# Reading a minibinder interface on a Knr4/Smi1-like protein

A tyrosine sits between two acidic residues on a helix of our target, a bacterial Knr4/Smi1-like domain-containing protein. Here we compare variants of an 87-residue helical minibinder against the surface around it. Every structure, and every verdict on whether binding rises, falls or holds steady, is computed rather than measured.

Target: MNRYELETLYTLNDPATSQAIKMLPLKWHSSYSSYIQFLELSNGLFGDEITLLEAEDIQQRNIDYEVQEYLPNFLMIGDNGGGIAILMDNKEQNIFAVGMGVMSEDSLEKISSSLEEFLLVKKGMFNY

Starting binder: MSKARIKEVFKKLLDQELAARRSLREHGLVELLRESHGKPSNFDAAGAALEAGDKEAAIDYAEKLLAEVDDPELREGLRELIAYLRQ

Here is the predicted structure of the unmutated complex.
């Protein structure tokens, strides 16, 4: 996955700064490495179907929804602009959806096997 | 009403919900935040109804949101949405 591929589908930002990435928890560089690699291409993005979070917003957004309290093995990385959170798991970095107000394992739906597949093949589209 | 306009309205509603959650945390009211866990808000329910294509449910929850929201632009966006869904 590269920036040129993403530009054909999404509105991108400048890449996240090294400082913004350094402020993220150190464990995320292994557990959520594909999201970190995405930030090196674009600091979040905006698409027709989904928005991905900027490095500066993601920690507070996960705190606000208490994501790790209820889904300790997941990181909310974005949303669909309509009440559905987009998450990444910390083992295989698969992509999931869940209602933001529900935020429970019983309601998680796997929507992609990777961030690259989700963004480029599925183009941010999913069923929930 | 366009798909882009619907997303703009929901983004503003999300921003308001996030501000409300921060306010609860800043005032030490985390217990109220946790009491709502697992219970869809009118925002969550409206979003889910739209994704499901359930216009009647979407109208119902959008009307409930209209009763909760004070921001004139958000209120106008919700009225636009309700009128669109009633077509």
């Amino acid at each position: 996955m590269n920036r040129y591929e993403l530009e054909t589908l999404y509105t991108l930002n400048d890449p996240a700064t090294s400082q913004a990435i350094k402020m993220l928890p150190l464990k995320w560089h292994s557990s959520y490495s594909s999201y970190i690699q995405f930030l090196e291409l674009s600091n979040g993005l905006f698409g027709d179907e989904i928005t991905l979070l900027e490095a500066e917003d993601i920690q507070q957004r996960n705190i606000d929804y208490e994501v790790q309290e209820y889904l300790p093995n997941f990181l909310m990385i974005g949303d669909n602009g309509g009440g559905i959170a987009i998450l990444m798991d910390n083992k295989e970095q698969n992509i999931f959806a869940v209602g933001m107000g529900v935020m429970s394992e019983d309601s998680l739906e796997k929507i992609s096997s990777s961030l690259e597949e989700f963004l480029l093949v599925k183009k941010g589209m999913f069923n929930y | 009403m366009s798909k882009a306009r619907i997303k703009e309205v929901f983004k503003k509603l999300l921003d308001q919900e996030l501000a409300a959650r921060r306010s609860l945390r800043e005032h030490g009211l985390v217990e109220l935040l946790r009491e709502s866990h697992g219970k869809p808000s009118n925002f969550d329910a409206a979003g889910a109804a739209l994704e499901a294509g359930d216009k009647e449910a979407a109208i119902d929850y959008a009307e409930k949101l209209l009763a909760e929201v004070d921001d004139p632009e958000l209120r106008e966006g919700l009225r636009e949405l309700i009128a669109y869904l009633r077509q």

Each design mutates the template, meaning the best binder so far. The first template is the starting sequence, which cannot be placed reliably on the target.

## 1. Lys7Ser

Binder Lys7, in helix 1, has no assignable contacts yet. With serine there, predicted affinity decreases. The placement remains uncertain, so contacts cannot explain why.

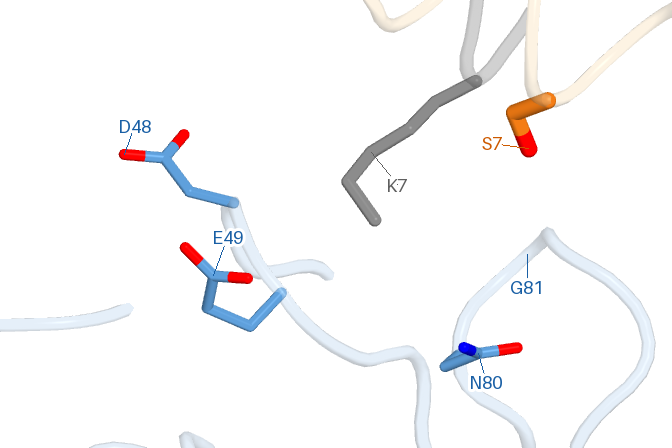
Lys7Ser, with the old side chain gray, the new one orange, and target Asp48, Glu49, Asn80 and Gly81 blue. The close-ups each come from a single predicted structure, whose polar contacts are dashed; the text follows the consensus of the predictions, so the two can differ.

## 2. His37Arg

Arginine replaces binder His37, a loop residue whose partners are likewise unknown. The calculation disfavors the swap, again without a dependable structure to interpret.

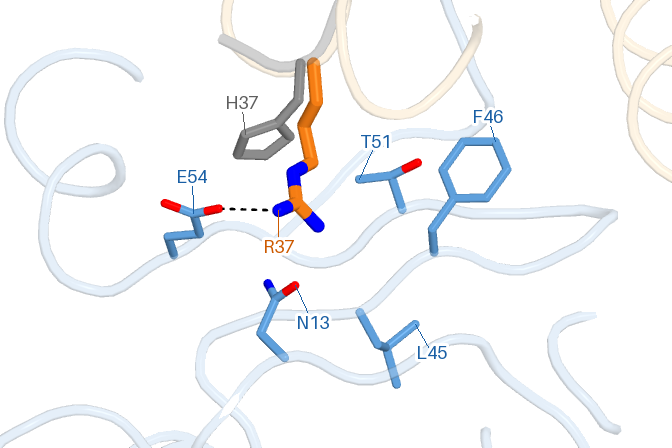
His37Arg near target Leu45, Phe46 and Thr51, with the old binder laid onto the new pose.

## 3. Glu51His

In helix 3, binder Glu51, also without known partners, becomes histidine. The modelled interface improves greatly, and this design becomes the template.

The binder now has a defined position. His51 rests against target Ile84, Phe126 and Tyr128 and hydrogen-bonds to the Phe126 backbone. A largely neutral ring probably suits this hydrophobic, aromatic patch better than a carboxylate.

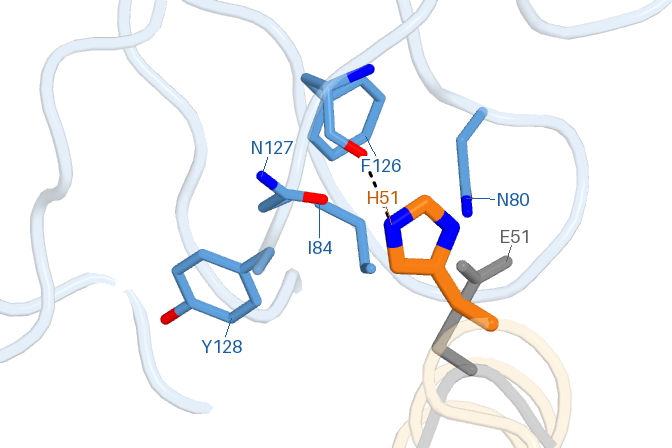
Glu51His beside target Ile84, Phe126 and Tyr128.

## 4. Arg34Val

Binder Arg34, in helix 2, lies against target Glu66 and forms a salt bridge with it. Valine is expected to hurt badly.

It finds no lasting partner, and the binder shifts, losing contacts with target Asp48 and Arg61 while gaining others with Gly81, Gly101 and Val102. The long, charged arginine may help hold the binder in register.

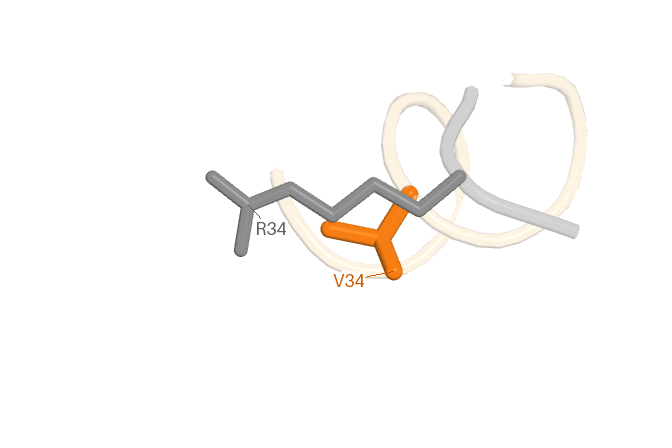
Arg34Val, with the old binder laid onto the new pose and no target residue near enough to draw.

## 5. Lys7Asn + Gly38Ile

Binder Lys7 touches target Asp48 and hydrogen-bonds to its backbone, while loop residue Gly38 grazes target Gly101 and Val102. Predicted affinity decreases sharply with the pair.

No reliable complex emerges. Asparagine may be too short, or isoleucine too bulky for the loop, but their effects cannot be separated.

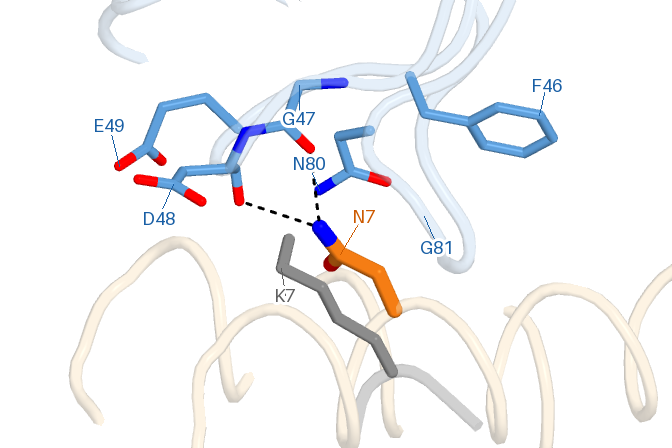
Lys7Asn near target Phe46, Gly47 and Asp48.

## 6. Arg34Tyr + His37Asn

Binder Arg34 pairs with target Glu66. Binder His37 leans on target Tyr70 and hydrogen-bonds to the backbones of Val102 and Met103. Replacing both is strongly disfavored by the calculation.

The binder's position becomes uncertain. Losing the salt bridge is a plausible cause, as in design 4, though asparagine may contribute.

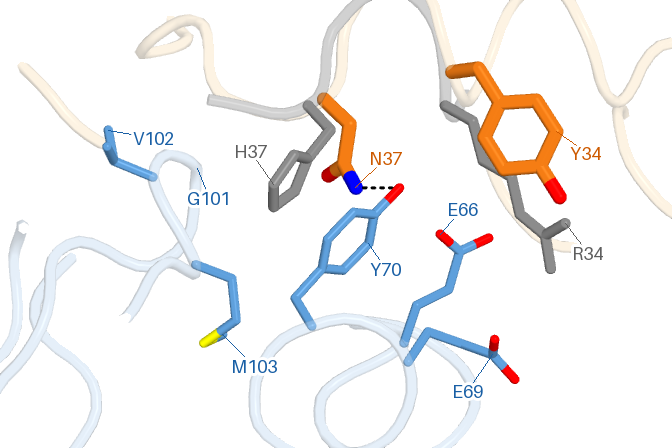
Arg34Tyr + His37Asn with target Glu66, Tyr70, Val102 and Met103.

## 7. Glu17Ala

Binder Glu17, in helix 1, only brushes target Tyr65. With alanine, the modelled interface deteriorates severely, leaving no trustworthy placement. So light a contact does not explain so large a loss.

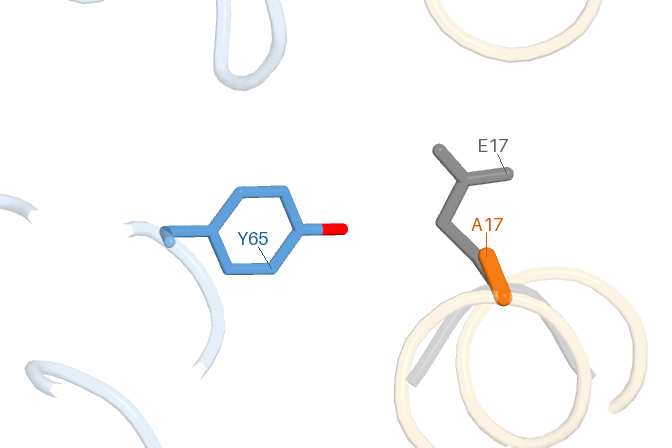
Glu17Ala near target Tyr65, with the variant laid onto the template's pose.

## 8. His37Lys + His51Glu

Two binder histidines change: His37, which meets target Tyr70, Val102 and Met103, and His51, which meets target Ile84, Phe126 and Tyr128. The result is a large decrease in predicted affinity.

The complex is no longer well defined. Undoing design 3 probably matters, but the lysine could share the blame.

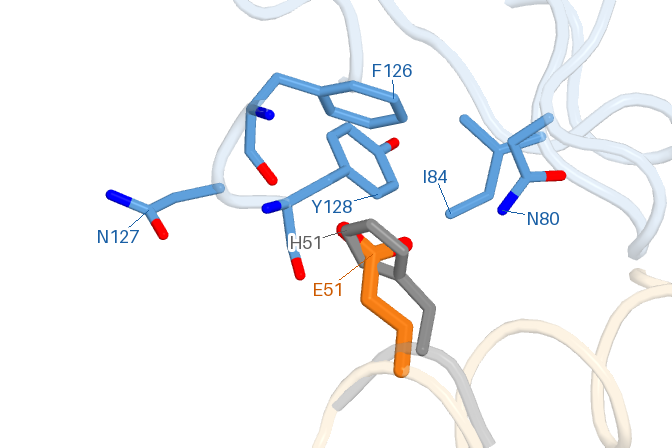
His51Glu near target Ile84, Phe126 and Tyr128, with the variant laid onto the template's pose.

## 9. Arg25Met + Asp44Pro

Binder Arg25, in helix 1, touches target Ile63 and forms a salt bridge with Asp64. Binder Asp44, in helix 3, hydrogen-bonds to the backbone of target Gly101. Together, the mutations are expected to hurt greatly.

No clear binding mode remains. Methionine cannot form the salt bridge and proline may disturb the helix, so either could be responsible.

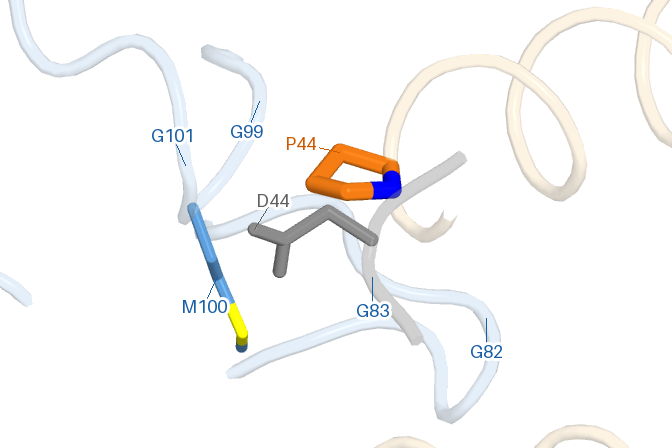
Asp44Pro beside target Gly82, Met100 and Gly101.

## 10. Ala48Gln

Binder Ala48, in helix 3, scarcely reaches target Gly82 and Ile84. Glutamine is favored by the calculation and joins His51 in the template.

Gln48 packs against target Ile84 and hydrogen-bonds to the Gly83 backbone, while its own backbone bonds to that of Gly82. A longer polar side chain seems to suit the accessible backbone of this glycine-rich loop. That apparently outweighs two lost contacts, binder Phe43 with target Gly83 and binder His51 with target Tyr128.

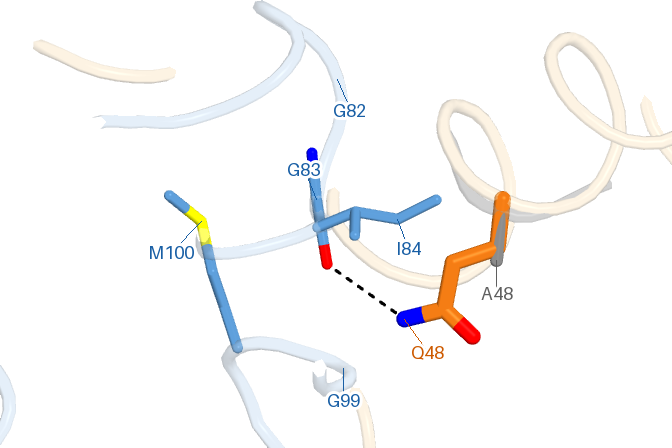
Ala48Gln with target Gly82, Gly83 and Ile84.

## 11. His37Lys

Binder His37, the partner of target Tyr70, Val102 and Met103, now becomes lysine with no accompanying mutation. Predicted affinity decreases steeply.

Lysine still reaches Tyr70 but makes neither backbone hydrogen bond. This suggests that histidine's rigidly placed ring nitrogens supply something that packing alone cannot.

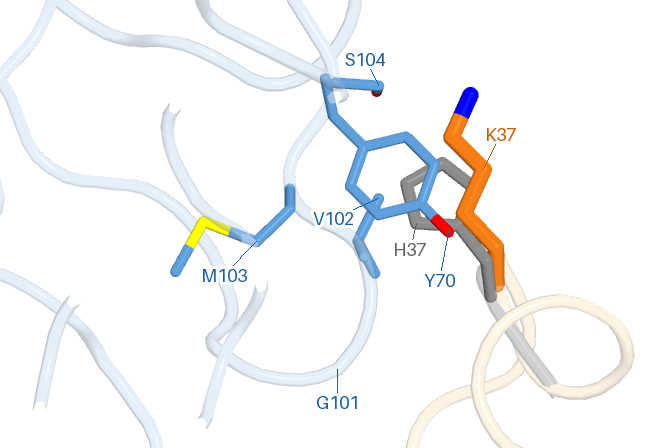
His37Lys beside target Tyr70, Val102 and Met103.

## 12. Arg21Glu

Binder Arg21, in helix 1, lies on target Tyr65 and hydrogen-bonds to the Asp64 backbone. The calculation heavily disfavors reversing its charge.

The binder cannot be positioned with confidence. Glutamate lacks arginine's hydrogen-bond donors and is probably repelled by this acidic stretch.

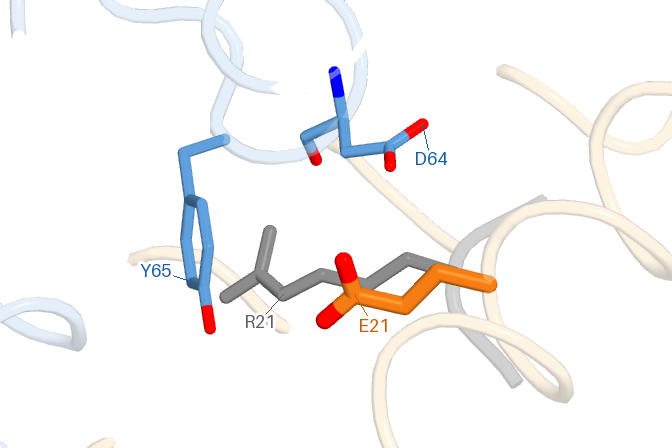
Arg21Glu with target Asp64 and Tyr65.

## 13. Arg21Leu + Gly47Ser

Binder Arg21 engages target Asp64 and Tyr65, while Gly47, in helix 3, skims target Gly82. When both change, the modelled interface deteriorates drastically.

The placement is again unreliable. Leucine's side chain cannot hydrogen-bond, so charge repulsion may be only part of the story at position 21. Serine might also crowd the target's loop.

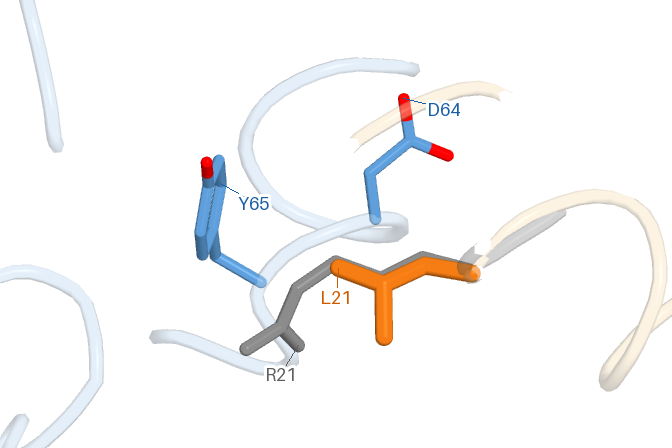
Arg21Leu near target Asp64 and Tyr65, with the variant laid onto the template's pose.

## 14. Lys7Arg + Asp44Ala

In this template, binder Lys7 touches target Phe46, forms a salt bridge with Asp48 and bonds to the Gly47 and Asp48 backbones. Binder Asp44 bonds to the backbone of target Gly101. Predicted affinity increases, and both mutations enter the template.

Arg7 gives up the salt bridge but keeps the backbone bonds and Phe46 contact, adding a hydrogen bond to target Thr51 and packing against Gly81. Ala44 settles against target Met100, as does binder Phe43. Elsewhere, binder Glu17 gains a hydrogen bond to target Tyr65, and binder His37 loses its bond to target Val102. Arginine's extra donors, alanine's nonpolar fit, or both could explain the gain.

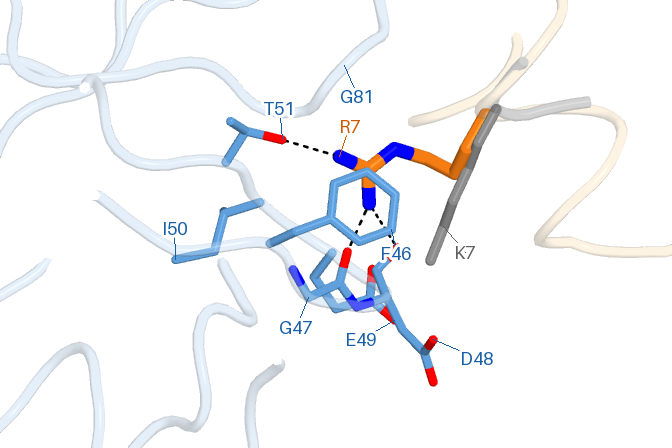
Lys7Arg among target Phe46, Gly47, Asp48, Thr51 and Gly81.

## 15. His51Glu

Binder His51, here touching target Ile84, Phe126 and Tyr128, reverts to glutamate. The reversion is expected to hurt.

Glu51 makes only glancing contact with target Asn80, Ile84 and Phe126, and the backbone hydrogen bond disappears. This supports the idea that the patch prefers a ring to an acid.

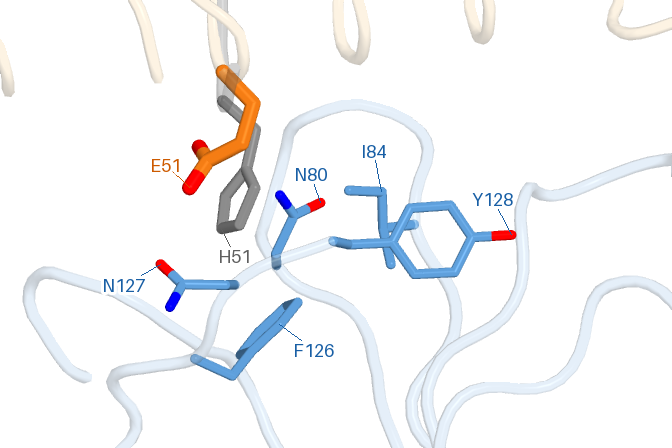
His51Glu with target Asn80, Ile84, Phe126 and Tyr128.

## 16. Gly38Ser

Binder Gly38 now shares a main-chain hydrogen bond with target Gly101. With serine, the modelled interface deteriorates.

Ser38 has no stable partner. Binder His37 trades its bond to target Met103 for bonds to Tyr65 and Glu66, binder Arg34 loses its salt bridge, and binder Leu14 leaves target Met100. Glycine probably permits a close approach or loop shape that side chains disturb, which also fits design 5.

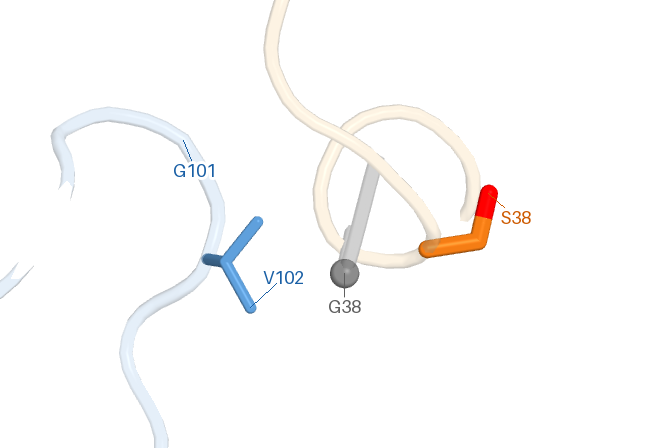
Gly38Ser beside target Gly101 and Val102.

## What this target wants

Design 14 is the best overall. It carries Lys7Arg + Asp44Ala + Ala48Gln + Glu51His, has a confidently modelled interface, and far exceeds the start in predicted affinity.

Final binder: MSKARIREVFKKLLDQELAARRSLREHGLVELLRESHGKPSNFAAAGQALHAGDKEAAIDYAEKLLAEVDDPELREGLRELIAYLRQ

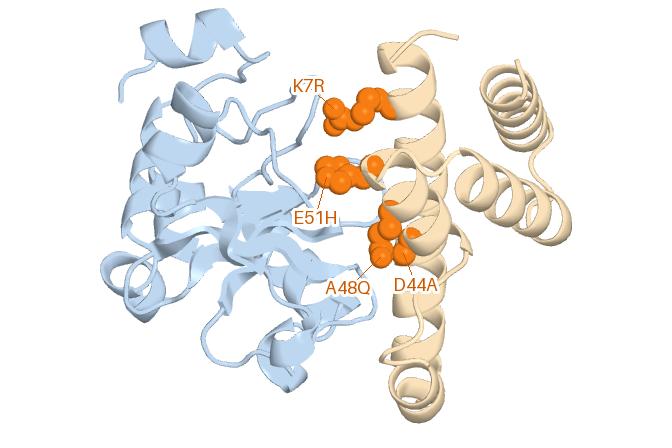
The final complex, with the target pale blue, the binder pale orange and side chains that differ from the start as orange spheres.

On binder helix 3, the predictions favor His51 against target Ile84, Phe126 and Tyr128, and Gln48 reaching the target's glycine-rich loop. They also favor Arg7 near target Gly47 and Asp48 together with a small, nonpolar Ala44 on target Met100, though these were only assessed as a pair.

Facing the target's acidic Asp64 and Glu66, the predictions favor binder arginines at 21 and 34, and possibly 25, with Leu14, Glu17 and Leu18 surrounding target Tyr65. In the binder's loop, they favor His37 and Gly38, which bond to the backbone of target Met103 and Gly101.

They argue against acids at binder positions 21 and 51, lysine or arginine at 37, a side chain at 38, valine at 34 and trimming Glu17 to alanine.